# A nanobody against ribosomal protein L23

The starting design was a nanobody (VHH) directed at 50S ribosomal protein L23, a component of the large ribosomal subunit. Structures and outcomes alike came from computation, and none was measured in an assay. Residues are numbered sequentially along each chain, not by an antibody scheme.

Target sequence: MNPYIIRKPVITEKSLLLAQTQNKYIFEVDKLANKDQIKDAIQEFFSVEVKNVNTIRRNRTTKRTGKKRTVTVVPQVKKAIVQLKEGHKIEMFDFNPNEGK

Starting nanobody: QVQLVESGGGLVQPGGSLRLSCVDSRSIFRYSYKNWYRQAPGKERELVAALVSSGSTRYADSVKGRFTISRDNAKNTVYLQMRDLKPEDTAVYYCNLYSLLYGEEAPWGQGTQVTVSS

Predicted complex (target, then binder):
């Protein structure tokens, strides 16, 4: 059971740049969560103020697998771009994967 | 192999107190949802208390006002302070971490037994 709205950060070269330059943070979120729920969860977890939330939804894919042609649902991934108010940041995005070289 | 280790359980009389501890040896402790669950014989495991990174807490109605979840980030330890214990609190107590960084639950530990009887 996973009751959490915010599931994990999206960490890529582009997402780190967004965090550094625009104070925008990308997370994978519960597929049923709305923008207000995502906002409240981020503010609660990180103790920050959120300015705006945009969501991105990947379309659900179904496949037939096995000899019985059983339908398999490939999980839908929902992402959120969370913009924080000025003076707030999320330190989890302050790492550099290449740091130490 | 990283595993959660619960401790601090025991036999106590009604109205008594216990403090449970749970140690996580992984470095992911800071960015995790921290929970205590309990399971009585023949019953489903139920959420008792939750703590998020900011310090916000939530409690099951049956324990609200009697139990307090807390943490010590330097020791990678989460605590459950239990006061005014009742026979219905008898259960195996498990700590649980959901790592935001990895997007997954840490493996469950063995739990610690709490028994409340006169």
């Amino acid at each position: 059971m996973n009751p959490y709205i915010i599931r994990k950060p999206v960490i890529t070269e582009k997402s780190l740049l967004l965090a550094q330059t625009q104070n925008k943070y990308i997370f994978e979120v519960d597929k049923l969560a709305n923008k207000d729920q995502i906002k409240d969860a981020i503010q609660e977890f990180f103790s920050v103020e959120v300015k705006n939330v945009n969501t991105i939804r990947r379309n659900r894919t179904t496949k037939r697998t096995g000899k019985k042609r059983t339908v398999t649902v490939v999980p839908q991934v929902k992402k959120a771009i969370v913009q924080l108010k000025e003076g707030h940041k999320i330190e989890m995005f302050d790492f550099n994967p290449n740091e130490g070289k | 192999q990283v595993q959660l280790v619960e401790s601090g359980g025991g036999l106590v009389q009604p109205g008594g107190s216990l403090r449970l501890s749970c140690v996580d040896s992984r470095s992911i402790f800071r960015y995790s949802y921290k929970n205590w669950y309990r399971q009585a014989p023949g019953k489903e495991r139920e959420l008792v208390a939750a703590l998020v990174s900011s310090g916000s807490t939530r409690y099951a109605d049956s324990v609200k006002g009697r139990f307090t979840i807390s943490r010590d980030n330097a020791k990678n330890t989460v605590y459950l302070q239990m006061r005014d214990l009742k026979p219905e609190d008898t259960a195996v107590y498990y700590c649980n971490l959901y790592s935001l960084l990895y997007g997954e639950e840490a493996p469950w530990g063995q739990g610690t037994q709490v028994t409340v009887s006169s």

The nanobody lay across the target's N-terminal stretch and a helix bearing Glu44, Phe45 and Phe46. In CDR1, Tyr31 rested against target Phe46 and Met92, while Tyr33 lay against target Tyr4 and Phe45 and hydrogen-bonded to the Ile6 backbone. Binder Arg30 formed a salt bridge with target Glu91, and binder Asn35 a hydrogen bond with target Tyr4.

CDR2 met the helix through Val52, Ser53, Ser54 and Ser56. In CDR3, Tyr98 engaged target Asn2, Tyr4 and Arg7, and Leu100 and Leu101 both reached target Met92. This design was the first running best.

## Y31D/V52L/S54I/Y98D

With Y31D/V52L/S54I/Y98D, predicted affinity fell sharply, and no reliable pose remained. Binder Tyr31 and Tyr98 had each supplied an aromatic surface and a backbone-directed hydrogen bond, and short, charged aspartates probably suited those sites poorly. Positions 52 and 54 also grew bulkier beside target Glu44 and Phe45, so no single change could be blamed.

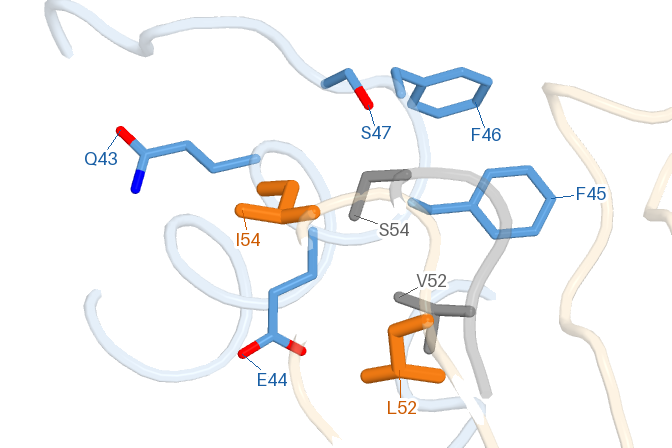
S54I and V52L near target Glu44 and Phe45, with old side chains gray, new ones orange and target residues blue. Throughout, dashed lines are the polar contacts of just the one model drawn; some don't hold up in repeat predictions, and the text doesn't count them.

## Y31L/Y33L/E105Y

The predicted effect of Y31L/Y33L/E105Y was strongly negative, leaving the nanobody's placement uncertain. Leucine kept both CDR1 positions hydrophobic but offered neither a flat ring nor a polar tip, which may have mattered most where Tyr33 had bonded to the target's Ile6 backbone. Binder Glu105 had only grazed target Met1.

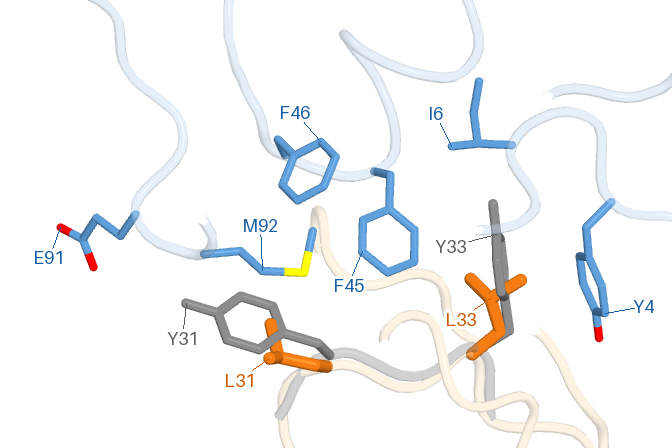
Y33L and Y31L, overlaid on the earlier pose, near target Tyr4, Ile6, Phe45, Phe46 and Met92.

## Y33L/L101E

Y33L/L101E greatly reduced predicted binding and gave no dependable complex. The ring beside target Tyr4 and Phe45 was removed again. At binder position 101, a carboxylate replaced a leucine that had leaned on target Met92, plausibly a poor match near acidic target Glu91.

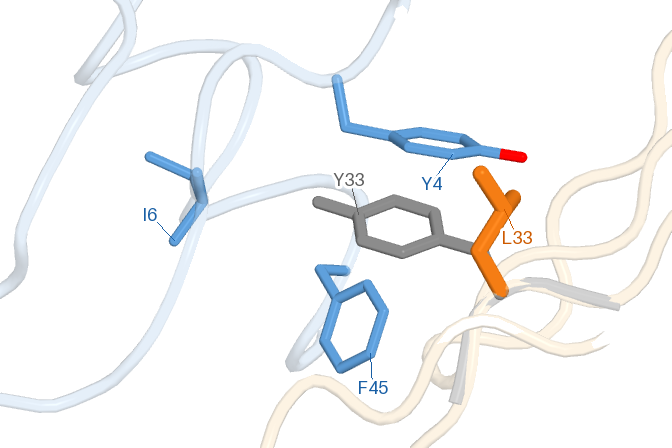
Y33L, overlaid on the earlier pose, with target Tyr4, Ile6 and Phe45.

## S56T/L100Y/Y102F

For S56T/L100Y/Y102F, predicted affinity dropped steeply and the pose became unreliable. Binder Leu100 had nestled among target Ile6, Arg7, Lys8, Phe45, Phe46 and Met92, a largely nonpolar hollow that may have been too tight for tyrosine. The other changes were milder, adding a methyl beside target Glu44 and removing a hydroxyl near target Lys8.

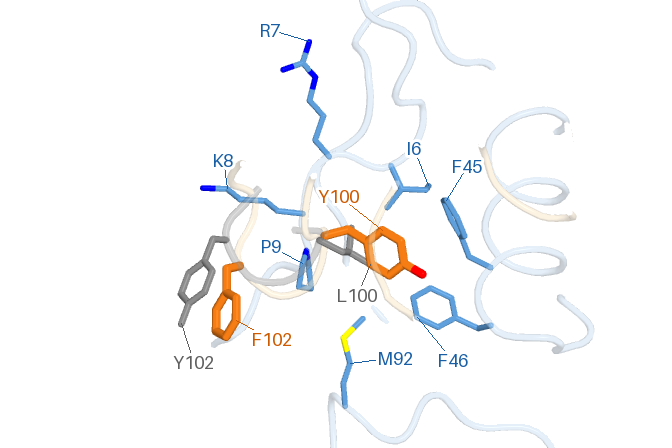
L100Y and Y102F near target Ile6, Lys8, Phe45 and Met92.

## S32L/S56Y/E105Q

S32L/S56Y/E105Q had a large negative predicted effect, with no trustworthy pose. Binder Ser32 had brushed target Phe45, and Ser56 had sat against target Glu44. Enlarging both may have crowded the helix, while the change at 105 neutralized a residue on the fringe of the interface.

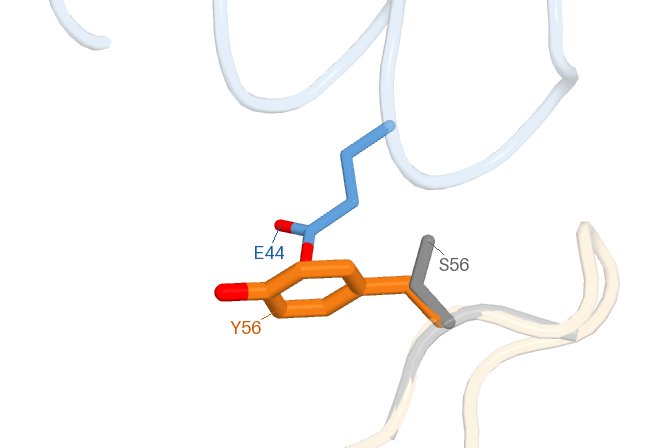
S56Y, overlaid on the earlier pose, beside target Glu44.

## S53P/R58Y/Y98Q

Predicted binding for S53P/R58Y/Y98Q was much reduced, and the nanobody could not be placed with confidence. Glutamine can form hydrogen bonds, but it lacks the broad face that binder Tyr98 had presented to target Tyr4 and Arg7. Proline may also have distorted CDR2 beside target Phe45. Binder Arg58 had made no lasting contact.

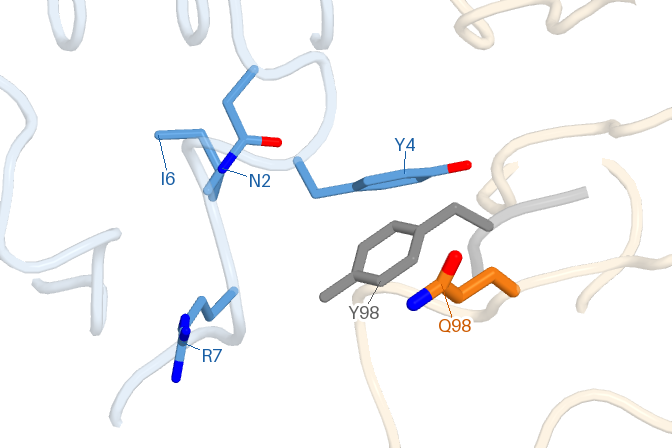
Y98Q with target Asn2, Tyr4, Ile6 and Arg7.

## Y33Q/S56N

Y33Q/S56N lowered predicted affinity by a wide margin and left the pose unresolved. Glutamine kept a hydrogen-bond donor at binder position 33, suggesting that polarity alone did not replace a ring beside target Tyr4 and Phe45. The larger asparagine next to target Glu44 could also have been responsible.

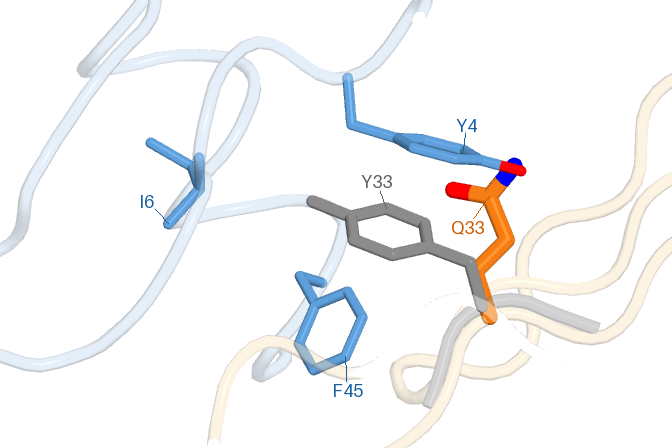
Y33Q, overlaid on the earlier pose, with target Tyr4, Ile6 and Phe45.

## V52I/Y98F

The predicted effect of V52I/Y98F was negative, though less severe, and the pose was again doubtful. Phenylalanine preserved the ring at binder position 98 but lacked the hydroxyl, a likely contributor to tyrosine's hydrogen bonding with the target's N-terminal stretch. Isoleucine added one carbon where Val52 had met target Glu44 and Phase-adjacent helix surface at Phe45. Either small change could have caused the loss.

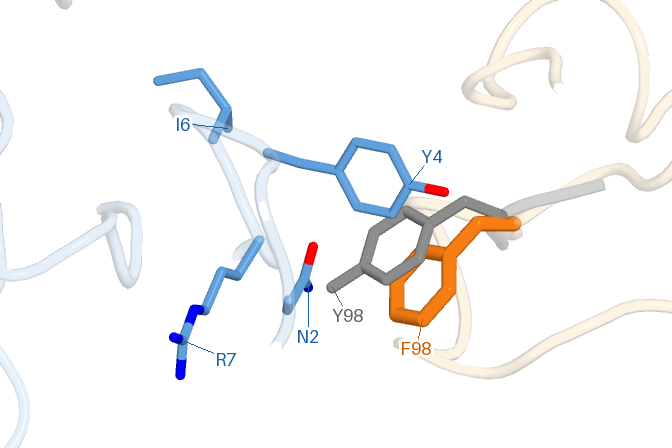
Y98F with target Asn2, Tyr4, Ile6 and Arg7.

## S32Y/Y98G

Under S32Y/Y98G, predicted affinity fell a long way, and no credible pose emerged. Glycine removed the entire side chain that had spanned target Asn2, Tyr4 and Arg7. A new tyrosine at binder position 32, near target Phe45, did not make up for it and may itself have been too large.

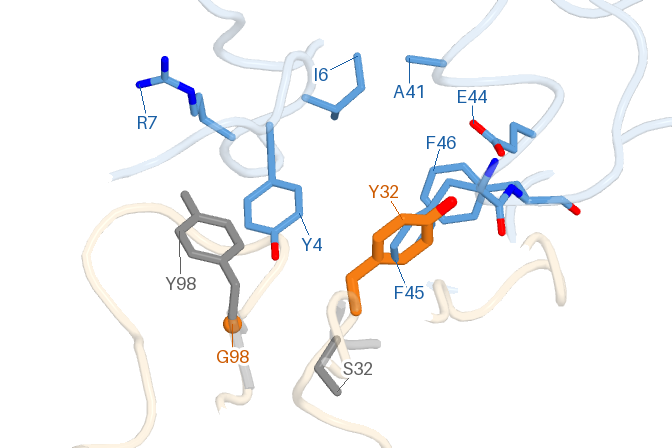
S32Y and Y98G, overlaid on the earlier pose, near target Tyr4, Arg7, Glu44 and Phe45.

## Y31K/N96L/L100M/G103N

Y31K/N96L/L100M/G103N sharply reduced predicted binding, with no settled placement. Lysine brought a charge to the binder position facing nonpolar target Phe46 and Met92, and methionine put a longer, more flexible chain into the hollow at 100. Binder Asn96 and Gly103 had made only glancing contacts, though replacing a glycine can alter a loop's shape.

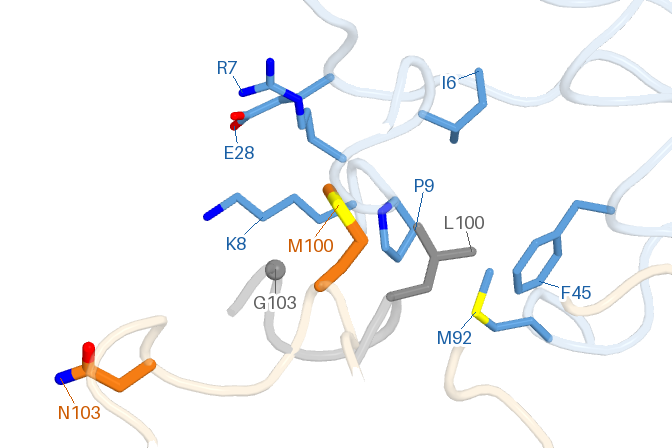
L100M and G103N, overlaid on the earlier pose, near target Ile6, Arg7, Lys8, Phe45 and Met92.

## S56R/L100E

The predicted effect of S56R/L100E was heavily negative, and the modelled complex was unreliable. Both changes might have paired opposite charges, binder Arg56 with target Glu44 and binder Glu100 with target Arg7 or Lys8. Burying a carboxylate near target Ile6 and Phe45 probably cost more than such pairing could repay.

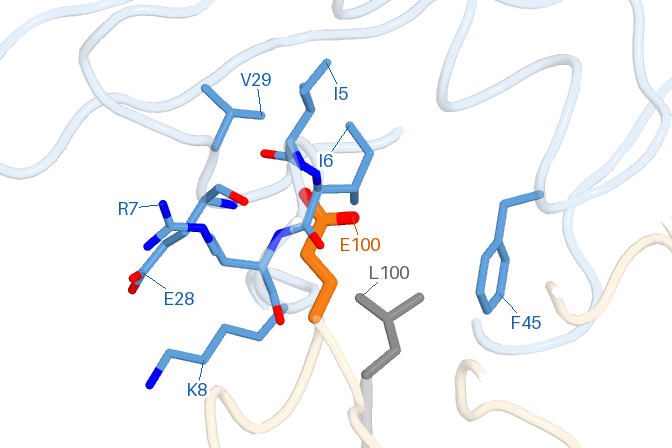
L100E, overlaid on the earlier pose, near target Ile6, Arg7, Lys8 and Phe45.

## G55D/S99D/Y102R/A106S

Predicted affinity fell with G55D/S99D/Y102R/A106S, and the binding mode became uncertain. Binder Ser99 and Tyr102 had only skimmed target Arg7 and Lys8, respectively, and positions 55 and 106 had no consistent partner. The contacts did not explain this result.

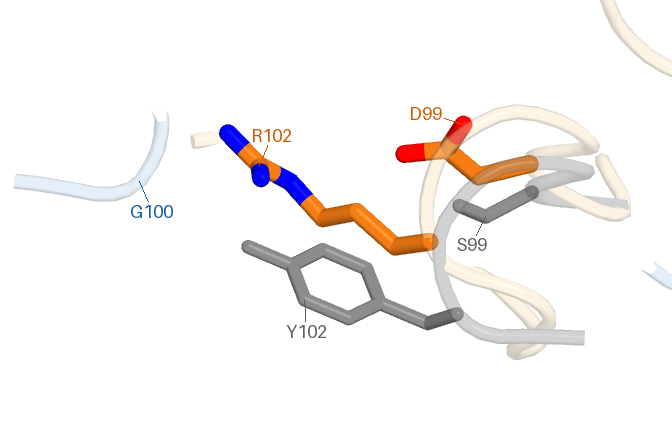
Y102R and S99D, shown with the target's Gly100.

## L100V/L101R

With L100V/L101R, predicted affinity rose. Binder Val100 kept target Phe45 and Met92 but gave up leucine's contacts with Ile6, Arg7, Lys8 and Phe46. Arg101 still lay against target Met92, presumably through the nonpolar part of its side chain.

The shorter contact list did not itself explain the gain. Since tyrosine, methionine and glutamate at 100 had all accompanied losses, a compact hydrophobic residue may have fitted more easily, although neither change was tried alone. Both were carried forward in the new running best.

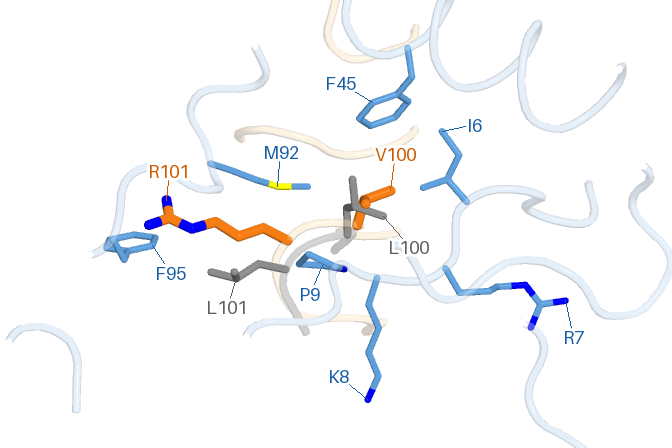
L100V and L101R near target Ile6, Lys8, Phe45, Met92 and Phe95.

## Y31G/Y33H/S53G/G55N

Y31G/Y33H/S53G/G55N improved predicted binding, and the pose shifted. Binder His33 kept tyrosine's contacts with target Tyr4 and Phe45, added Ile5, and hydrogen-bonded to the backbones of Ile5 and Ile6. Unlike leucine or glutamine, histidine combines a flat ring with hydrogen bonding, which may be why it suited this site.

Binder Gly31 surrendered target Phe46 and Met92 and stayed only lightly in touch with Phase's neighbour-free position at Phe45. Gly53 left target Phe45 for faint contacts with Asp40, Ala41 and Glu44, and Asn55 just reached target Asp40. Elsewhere, binder Arg30 gained hydrogen bonds to target Ser47 and the Glu44 backbone, Asn35 met target Pro3, and Ser56 lost a hydrogen bond to target Glu44.

Tyr31 was thus dispensable in this combination, perhaps because the two glycines let the loops settle differently. All four changes entered the running best.

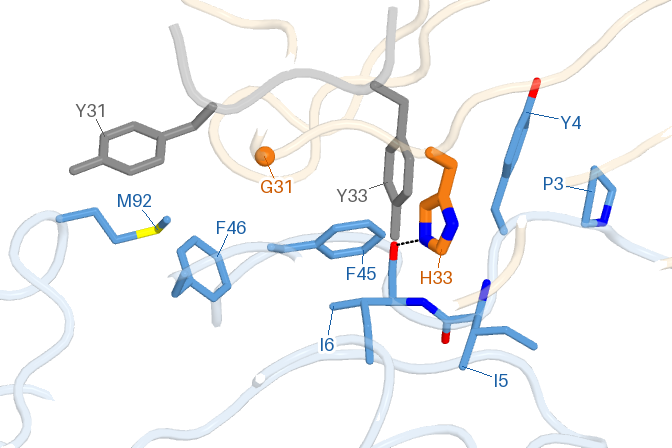
Y33H and Y31G near target Tyr4, Ile5, Ile6, Phe45, Phe46 and Met92.

## G31D/G53R/R101Y/G103L

The predicted effect of G31D/G53R/R101Y/G103L was strongly negative, and no convincing pose was found. Three binder glycines that had lain near the target's helix or its Arg7 and Lys8 acquired side chains, possibly costing both room and backbone freedom. Tyrosine also replaced the flexible, cationic Arg101 beside target Met92. The running best was retained.

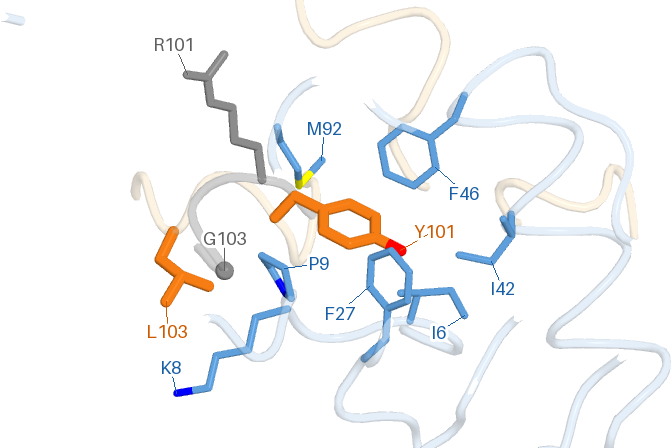
R101Y and G103L, overlaid on the earlier pose, near target Ile6, Lys8, Phe27, Phe46 and Met92.

## S54P/S56A/R58K

S54P/S56A/R58K raised predicted affinity, although it removed hydrogen bonds. Binder Ser54 and Ser56 had both bonded to target Asp40. Pro54 instead fitted against the helix at Asp40, Ala41 and Glu44, while Ala56 merely grazed target Ile5. Lys58 rested on target Pro3, replacing arginine's contact with Met1 and its bond to the Asn2 backbone.

Binder Asn35 traded target Pro3 for close contact with Tyr4 and hydrogen bonds to Asn2 and Tyr4, while His33 lost its hold on target Ile5. Proline may have steadied CDR2 against the helix, and alanine avoided the added bulk of every earlier change at 56. The three changes were kept together, their separate contributions unknown.

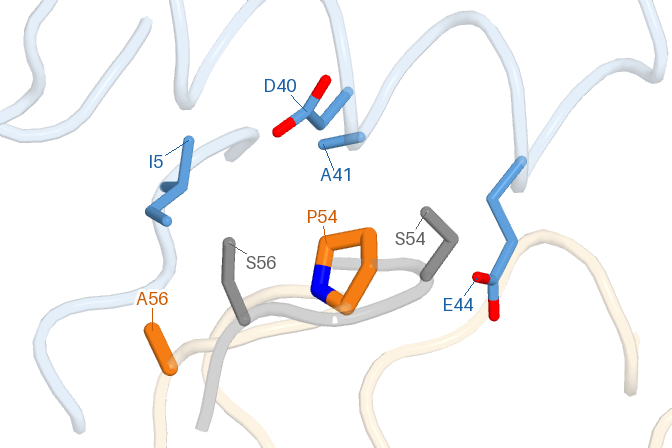
S54P and S56A with target Ile5, Asp40, Ala41 and Glu44.

## The final design

The overall best carried Y31G/Y33H/S53G/S54P/G55N/S56A/R58K/L100V/L101R. Its predicted binding was greatly improved over the start, and its interface was modelled with confidence.

Final nanobody: QVQLVESGGGLVQPGGSLRLSCVDSRSIFRGSHKNWYRQAPGKERELVAALVGPNATKYADSVKGRFTISRDNAKNTVYLQMRDLKPEDTAVYYCNLYSVRYGEEAPWGQGTQVTVSS

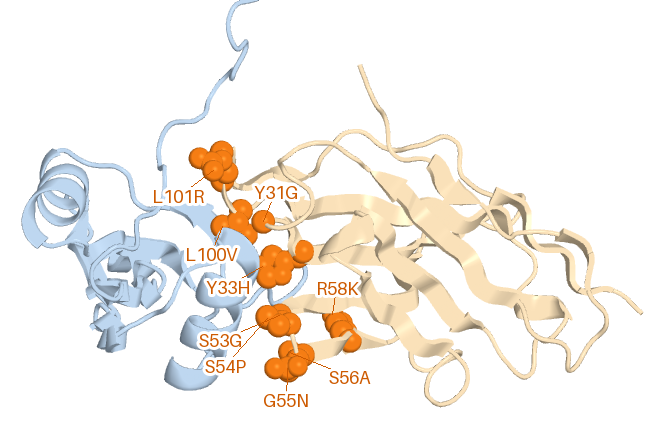
The whole final complex, with the target pale blue, the binder pale orange and side chains that differ from the start as orange spheres.

## What the target wants from a binder

Along the target's N-terminal stretch, the predictions favored rings that can also hydrogen-bond. Binder His33 lay against target Tyr4 and Phe45 and bonded to the Ile6 backbone. Tyr98 covered target Met1, Tyr4 and Arg7 and bonded to the Arg7 backbone, and every variant replacing it fared worse. Binder Asn35 added polar bonds to target Asn2 and Tyr4, with framework Leu47 against Asn2 and Lys58 against Pro3.

At the close-fitting sites, the predictions favored compact nonpolar side chains. Binder Val100 ended among target Ile6, Phe27 and Phe45. Val52 met target Pro3 and Tyr4 and paired its backbone with that of Ile5, while Pro54 sat on the helix. Polar partners completed that side: framework Arg71 formed a salt bridge with target Glu44, Asn73 hydrogen-bonded to the same residue, and Arg30 bonded to its backbone and to target Ser47.

The predictions argued against losing the rings at binder positions 33 and 98, placing long, aromatic or charged side chains at 100, and adding bulk at 31, 32, 52, 53, 56 or 103 beyond what the final design held. Because changes always came in groups, these preferences remained inferences from the pattern across variants.